# Side-chain substitutions in a minibinder against a GatB/YqeY domain protein

The site on this GatB/YqeY domain-containing protein from a Caldilineaceae bacterium posed a mixed chemical problem. Its largely helical surface set nonpolar and aromatic side chains among charges of both signs, so a partner had to cover the former without leaving the latter poorly compensated. All structures, and all gains, losses and neutral effects reported here, were computed rather than measured.

Target sequence: MSIIILRERMSQDLRTAMKHRDKVAVSLLRTLMATLDNAEAVAVDHANLPKVPTTERYEVARKELTPDEIQQLLERELADRQCTRNEYVALGLTEEVTRLETEIELIAAYL

Starting binder, 77 residues: SIKRLREFAERFINGEFDGELKEFAKEFEKKNPKKVKKIKKLMKKEDLTEEELKELVKLLAKFKTDFAEFQYLKRRQ

This is the structural model for those sequences.
């Protein structure tokens, strides 16, 4: 799935979650979209692109995430939450476990 | 993982941050001064009770979640 299609789906899902007052989904979708933004910004920095000097606003060429990079990013987010969920179960943080289970299901829907 | 939450919070405590995290950290501390004080206190302890660990985990999860929301909203403003 391309980054353009993924962002459009996430934007639509975010609007739906806001209409339904689904705080967990709103927070997760915003987190995922920020994660995608950060991943694309890092890729540009490592490409050693020239920068426009001074105070002028410049258009920096962006390297779009590939479908494989998107999959790896989403799988890392999923695995981290699965790990955290198991840790919260051991601590008896029941409400937080329920939230993480919801977040895990939401991420998995994009894979 | 709890380990990754602690690593992220250590960047905040040690001042290992770029402009966005620095800007967020100032706003988060302004809005949540007691929580920041508690995070700093608990992060310095070598041994935490089970209740202290639960409290720290909740505080760090909020800190990380609020940072992600800050990043998202900054681009839309």
């Amino acid at each position: 799935m391309s980054i353009i299609i993924l962002r459009e789906r996430m934007s639509q899902d975010l609007r739906t979650a806001m209409k339904h007052r689904d705080k967990v989904a709103v927070s997760l979708l915003r987190t995922l979209m920020a994660t995608l933004d950060n991943a694309e910004a890092v890729a540009v920095d490592h490409a050693n692109l020239p920068k426009v000097p001074t105070t002028e606003r410049y258009e920096v060429a962006r390297k779009e995430l590939t479908p494989d990079e998107i999959q790896q990013l989403l799988e890392r987010e999923l695995a981290d939450r699965q790990c955290t969920r198991n840790e919260y179960v051991a601590l008896g943080l029941t409400e937080e476990v329920t939230r993480l289970e919801t977040e895990i299901e939401l991420i998995a829907a994009y894979l | 993982s709890i380990k990754r939450l602690r690593e992220f919070a250590e960047r905040f405590i040690n001042g290992e941050f770029d402009g966005e995290l620095k800007e967020f950290a100032k706003e988060f501390e302004k809005k949540n001064p007691k929580k920041v004080k508690k995070i700093k206190k608990l992060m310095k302890k070598e041994d935490l009770t089970e209740e202290e660990l639960k409290e720290l985990v909740k505080l760090l999860a909020k800190f990380k979640t609020d940072f992600a929301e800050f990043q998202y909203l900054k681009r839309r403003q």

Each trial altered the running best. Substituted residues always belonged to the binder.

## Trial 1: Val57Phe, Glu69Arg

The predicted effect of phenylalanine in place of Val57 and arginine in place of Glu69 was much weaker binding. In helix 4, Val57 had rested against target Tyr88, and Glu69 had formed a salt bridge with target Arg30. The variant could not be placed reliably, perhaps through crowding, charge repulsion or both.

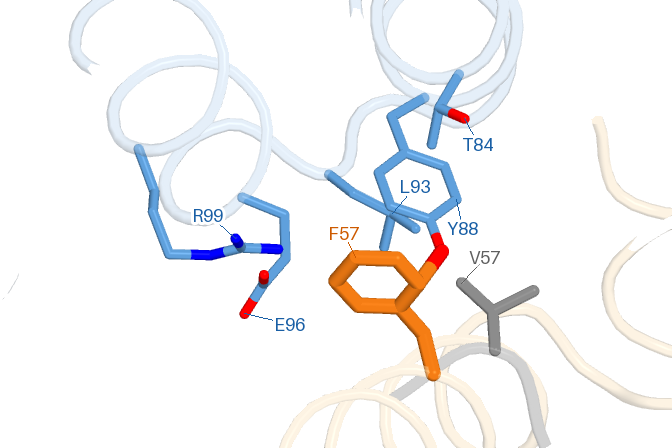
Phenylalanine in place of Val57 near target Tyr88 and Leu93, with the old side chain gray, the new orange and target residues blue. In every panel, a dashed line is a polar contact in that particular model; only those that persist from model to model count as bonds in the text.

## Trial 2: Glu20Asp, Glu69Asp, Tyr72Glu

With aspartate in place of both Glu20 and Glu69, and glutamate in place of Tyr72, predicted affinity fell sharply. No dependable complex emerged. Glu20 had lacked lasting contacts, but Tyr72 in helix 4 had covered target Leu14, Arg30 and Met33, a largely nonpolar surface that probably suited a carboxylate poorly.

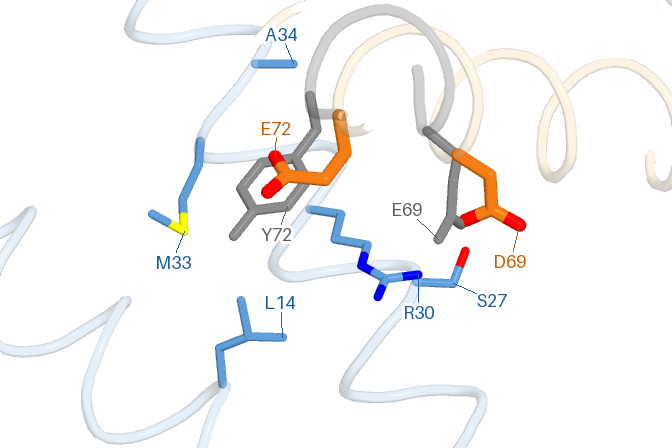
Glutamate in place of Tyr72 and aspartate in place of Glu69, with target Leu14, Ser27, Arg30 and Met33.

## Trial 3: Ala68Val, Tyr72Asn, Arg75Asp

Valine in place of Ala68, asparagine in place of Tyr72 and aspartate in place of Arg75 greatly loosened the modelled hold. The binding orientation became uncertain. Besides removing the ring, the substitutions added bulk where Ala68 had met target Thr31, and an acid where Arg75 had met target Asp37. Any could have contributed.

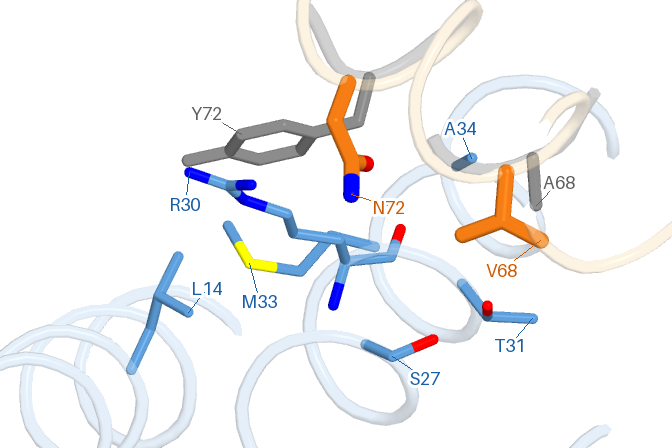
Asparagine in place of Tyr72 and valine in place of Ala68, overlaid on the earlier pose beside target Arg30, Thr31 and Met33.

## Trial 4: Arg4Glu, Leu73Ile

With glutamate in place of Arg4 and isoleucine in place of Leu73, the interface was expected to be about as strong as before. Position 4, in helix 1, traded a salt bridge with target Asp80 for a nearby like charge, suggesting that the bridge was dispensable. Position 73 stopped grazing target Arg30, and binder Glu69 exchanged its Arg30 bridge for a hydrogen bond to target Ser27. Neither substitution was kept.

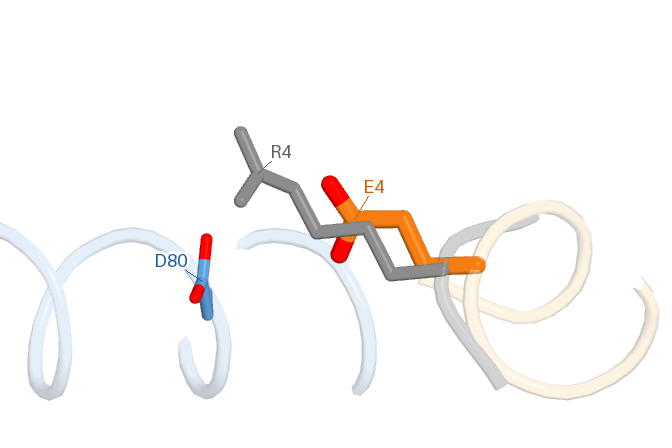
Glutamate in place of Arg4, beside target Asp80.

## Trial 5: Ala25Val, Lys35Asp

Modelling valine in place of Ala25 and aspartate in place of Lys35 suggested better binding. Neither position, in helices 2 and 3 respectively, touched the target consistently before or after, so contacts did not explain the gain. The variant became the running best.

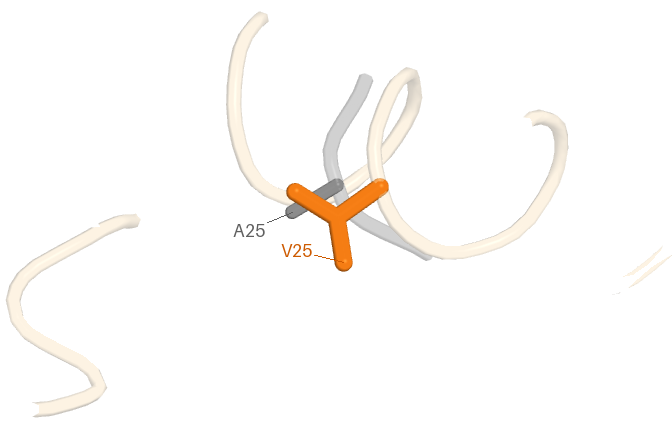
Valine in place of Ala25, with no target residue close enough to draw.

## Trial 6: Lys58Gln, Leu73Arg

The variant with glutamine in place of Lys58 and arginine in place of Leu73 was predicted to bind much more weakly than the running best. In helix 4, Gln58 replaced a salt bridge to target Glu96 with a hydrogen bond and also reached target Leu93. Arg73 made no lasting contact, but its charge may have been unfavorable where leucine had brushed target Arg30.

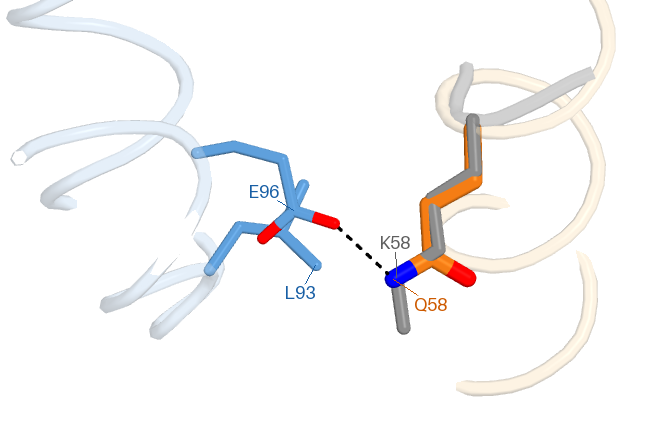
Glutamine in place of Lys58, beside target Leu93 and Glu96.

## Trial 7: Leu5Phe, Glu16Gln

Phenylalanine in place of Leu5 and glutamine in place of Glu16 were expected to weaken binding greatly. Both side chains at position 5, in helix 1, only skimmed target Tyr88, while loop position 16 had no regular partner. The contacts left the loss unexplained.

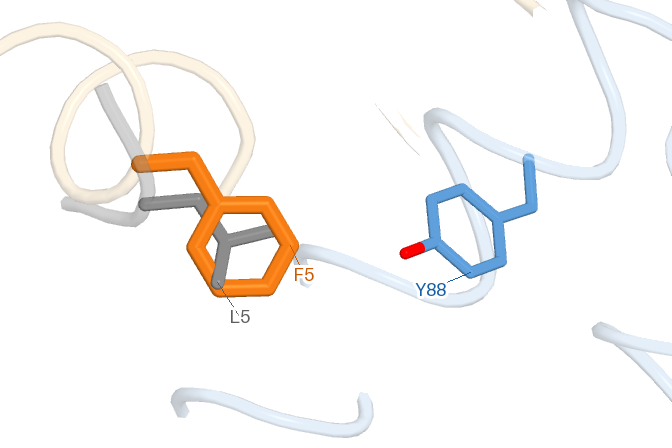
Phenylalanine in place of Leu5, beside target Tyr88.

## Trial 8: Lys54Phe, Tyr72Glu

With phenylalanine in place of Lys54 and glutamate in place of Tyr72, computed affinity was much reduced. Lys54 in helix 4 had lain against target Leu91 and Leu93 and hydrogen-bonded to the Leu91 backbone, which a phenyl ring cannot do. As in both earlier trials that removed Tyr72, no reliable pose was found.

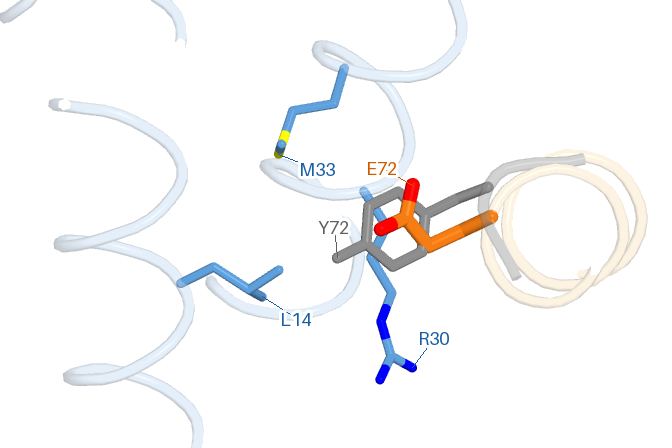
Glutamate in place of Tyr72, overlaid on the earlier pose beside target Leu14, Arg30 and Met33.

## Trial 9: Glu69Tyr, Gln71Tyr

Tyrosine in place of both Glu69 and Gln71 made the predicted hold far looser. Glu69 had hydrogen-bonded to target Ser27 and leaned on Arg30, while Gln71 had grazed target Ala34 and Asn38. The variant had no convincing placement, possibly because two rings overfilled this stretch of the interface.

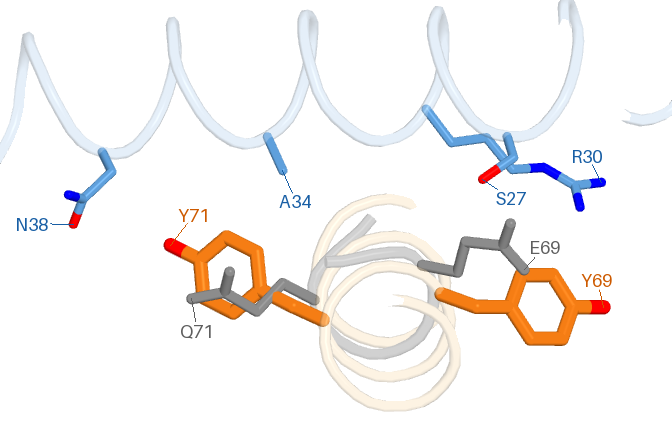
Tyrosine in place of Gln71 and Glu69, with target Ser27, Arg30, Ala34 and Asn38.

## Trial 10: Ile2Leu, Ala68Gly

With leucine in place of Ile2 and glycine in place of Ala68, the modelled interface became weaker. Leu2 in helix 1 kept its backbone hydrogen bond to target Glu87 but lost target Tyr88, and Gly68 only brushed target Arg30, Thr31 and Ala34. Binder Lys54 also stopped packing against target Leu91. New contacts, from binder Val57 to target Leu93 and binder Lys64 to target Asp80, apparently did not compensate.

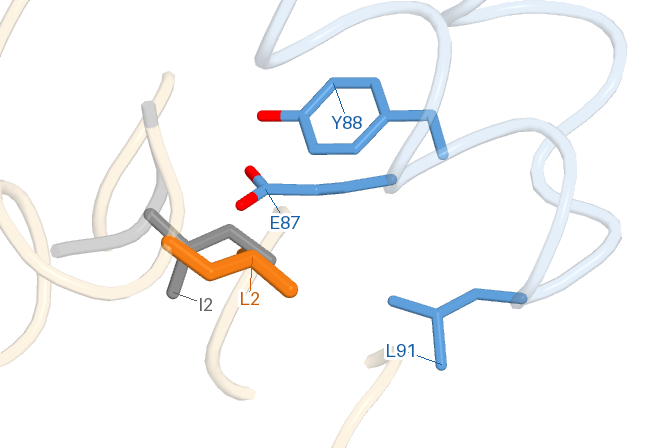
Leucine in place of Ile2, beside target Glu87, Tyr88 and Leu91.

## Trial 11: Glu69Asp, Arg76His

Calculations for aspartate in place of Glu69 and histidine in place of Arg76 predicted poorer binding. The shorter acid scarcely reached target Ser27 and Arg30 and lost the hydrogen bond. In helix 4, His76 replaced a salt bridge to target Asp37 with a hydrogen bond, while removing a like charge near target Arg7.

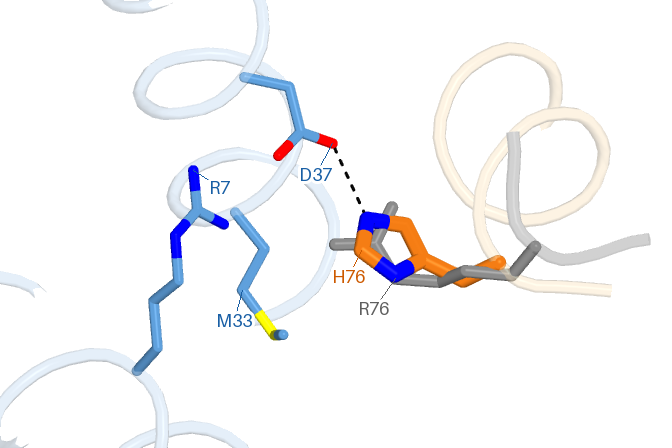
Histidine in place of Arg76, beside target Arg7, Met33 and Asp37.

## Trial 12: Arg4Lys, Lys54Phe

The variant with lysine in place of Arg4 and phenylalanine in place of Lys54 was predicted to be a much weaker binder. Lys4 hardly reached target Asp80, and binder Ser1 lost its backbone hydrogen bond there. Phe54 lay against target Leu93 and Glu96, abandoning Leu91. Since trial 4 had tolerated losing Arg4, the ring was the likelier cause.

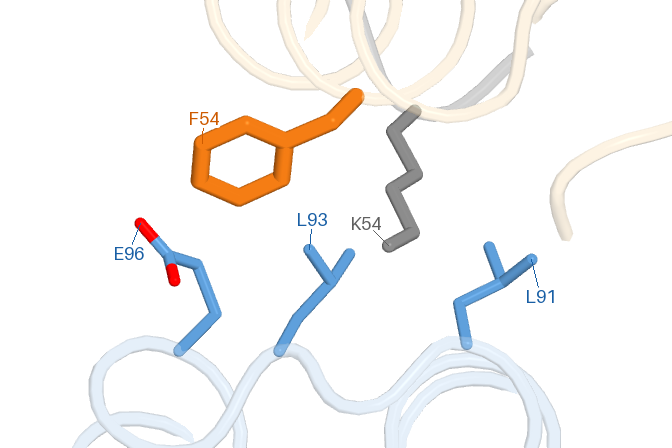
Phenylalanine in place of Lys54, beside target Leu91, Leu93 and Glu96.

## Trial 13: Leu53Ile, Thr65Ala

The computed effect of isoleucine in place of Leu53 and alanine in place of Thr65, both in helix 4, was weaker binding. Ile53 still met target Leu91, and Ala65 lost only a marginal contact with target Arg99. These small differences did not clearly account for the decline.

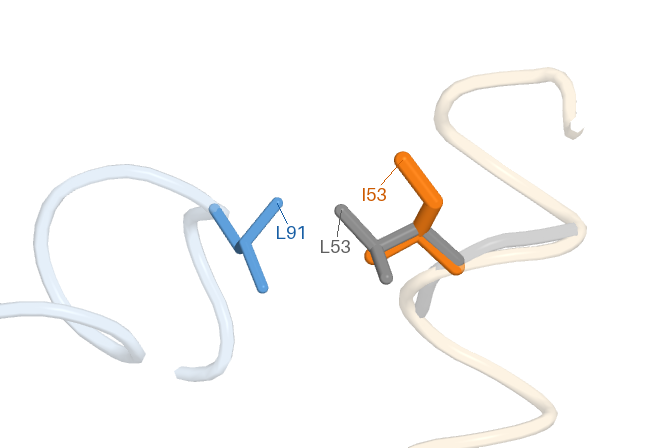
Isoleucine in place of Leu53, beside target Leu91.

## Trial 14: Glu50Lys, Phe63Ala

With lysine in place of Glu50 and alanine in place of Phe63, predicted affinity improved. In helix 4, Lys50 settled against target Leu91, which glutamate had only grazed, plausibly using its longer hydrocarbon stem. Position 63 had no stable contact in either form, and binder Lys54 lost its hydrogen bond to the Leu91 backbone. Both substitutions joined the running best.

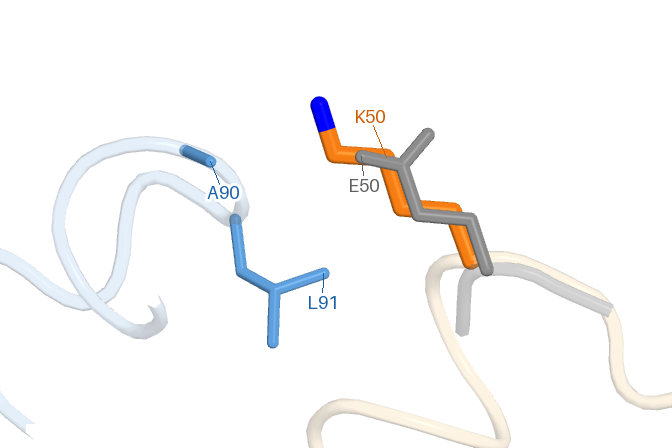
Lysine in place of Glu50, beside target Ala90 and Leu91.

## Trial 15: Leu53Phe, Ala68Val

Phenylalanine in place of Leu53 and valine in place of Ala68 left the computed hold much looser. The larger residues still met target Leu91 and Thr31, respectively, but binder Arg75 lost target Asp37. Added bulk may have displaced helix 4.

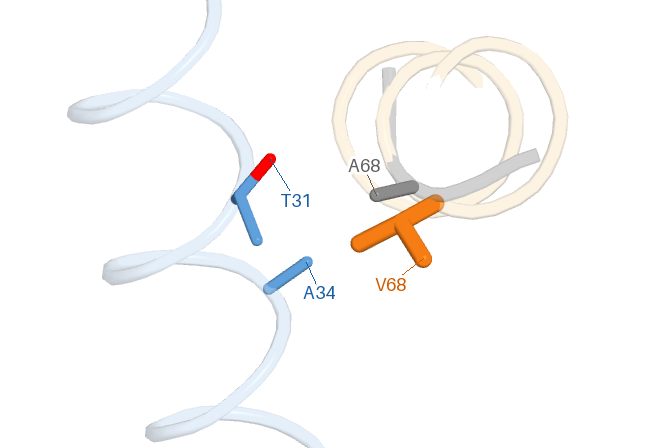
Valine in place of Ala68, beside target Thr31 and Ala34.

## Trial 16: Lys41Glu, Lys58Val, Leu60Ala

With glutamate in place of Lys41, valine in place of Lys58 and alanine in place of Leu60, the interface was expected to strengthen. Val58 gave up the salt bridge to target Glu96 but packed against it and target Leu93, so that bridge appeared unnecessary. Positions 41 (helix 3) and 60 (helix 4) had no persistent contacts, though indirect contributions remained possible. All three substitutions were carried forward.

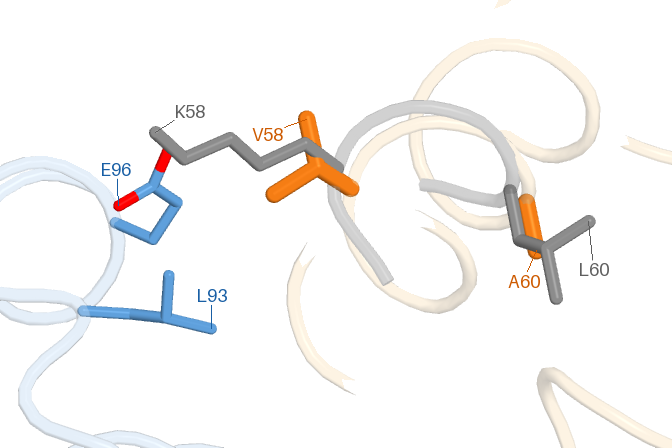
Valine in place of Lys58 and alanine in place of Leu60, with target Leu93 and Glu96.

## Trial 17: Val57Ala, Arg76His

Modelling alanine in place of Val57 and histidine in place of Arg76 suggested essentially unchanged binding. Ala57 still reached target Tyr88, His76 hydrogen-bonded to target Asp37, and binder Ser1 gained contacts with target Asp80 and Cys83. The running best was retained.

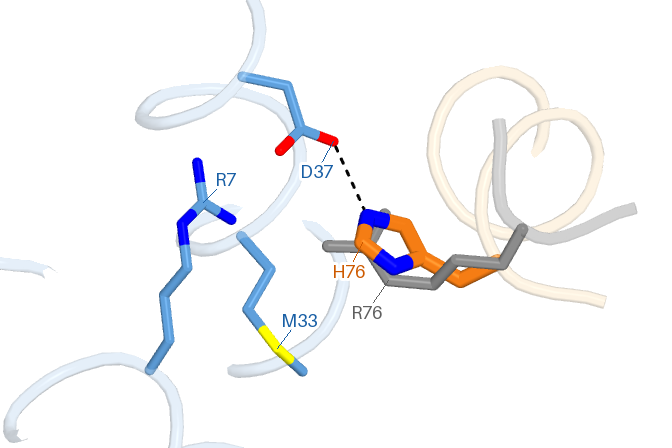
Histidine in place of Arg76, near target Arg7 and Asp37.

## Trial 18: Asp18Glu, Arg76His

The variant with glutamate in place of Asp18 and histidine in place of Arg76 was predicted to be roughly equivalent to the running best. Loop position 18 had no steady partner. His76 again hydrogen-bonded to target Asp37, while binder Arg75 took over the salt bridge and bonded to the target Ala34 backbone. This tolerance of histidine pointed to Asp69 as the likelier liability in trial 11. Neither substitution was kept.

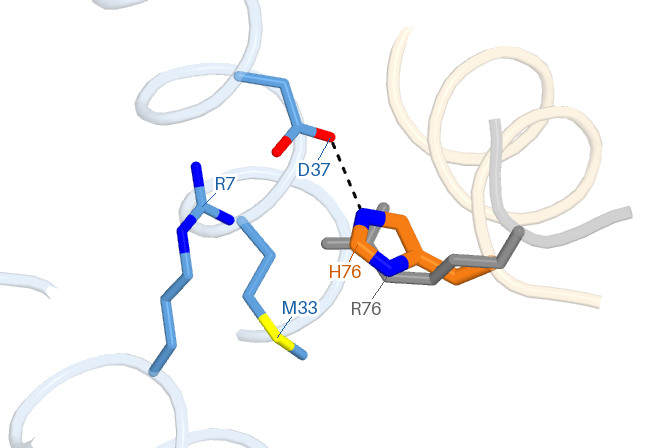
Histidine in place of Arg76, with target Arg7, Met33 and Asp37.

## The final design

The best design came from trial 16 and carried Val25, Asp35, Glu41, Lys50, Val58, Ala60 and Ala63. It had a confidently modelled interface and was predicted to bind far better than the starting design.

Final sequence: SIKRLREFAERFINGEFDGELKEFVKEFEKKNPKDVKKIKELMKKEDLTKEELKELVVLAAKAKTDFAEFQYLKRRQ

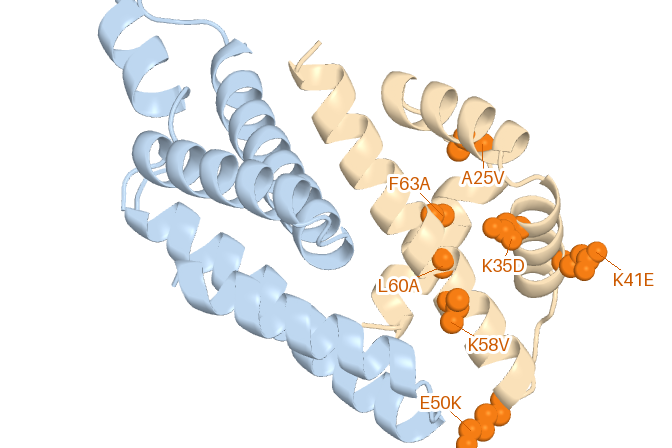
The final complex, with the target pale blue, the binder pale orange and the changed side chains as orange spheres.

## What the predictions favored

Because substitutions were always combined, these preferences were inferences. Helix 4 carried most of the interface. The predictions favored tyrosine at binder position 72 over target Leu14, Arg30 and Met33, glutamate at 69 beside target Ser27 and Arg30, and alanine at 68 against target Thr31. Binder Arg75 and either arginine or histidine at 76 suited target Asp37.

Around target Tyr88, Leu91 and Leu93, the predictions favored aliphatic packing from binder Lys50, Leu53, Lys54, Val58 and valine or alanine at 57. At the binder's N-terminus, Ser1 and Ile2 supplied backbone hydrogen bonds to target Asp80, Thr84 and Glu87. Salt bridges from binder positions 4 and 58 appeared optional.

The changes to avoid, each seen only in variants with poorer predicted binding, were phenylalanine at binder position 53, 54 or 57, a larger or smaller residue at 68, and replacement of Glu69 or Tyr72.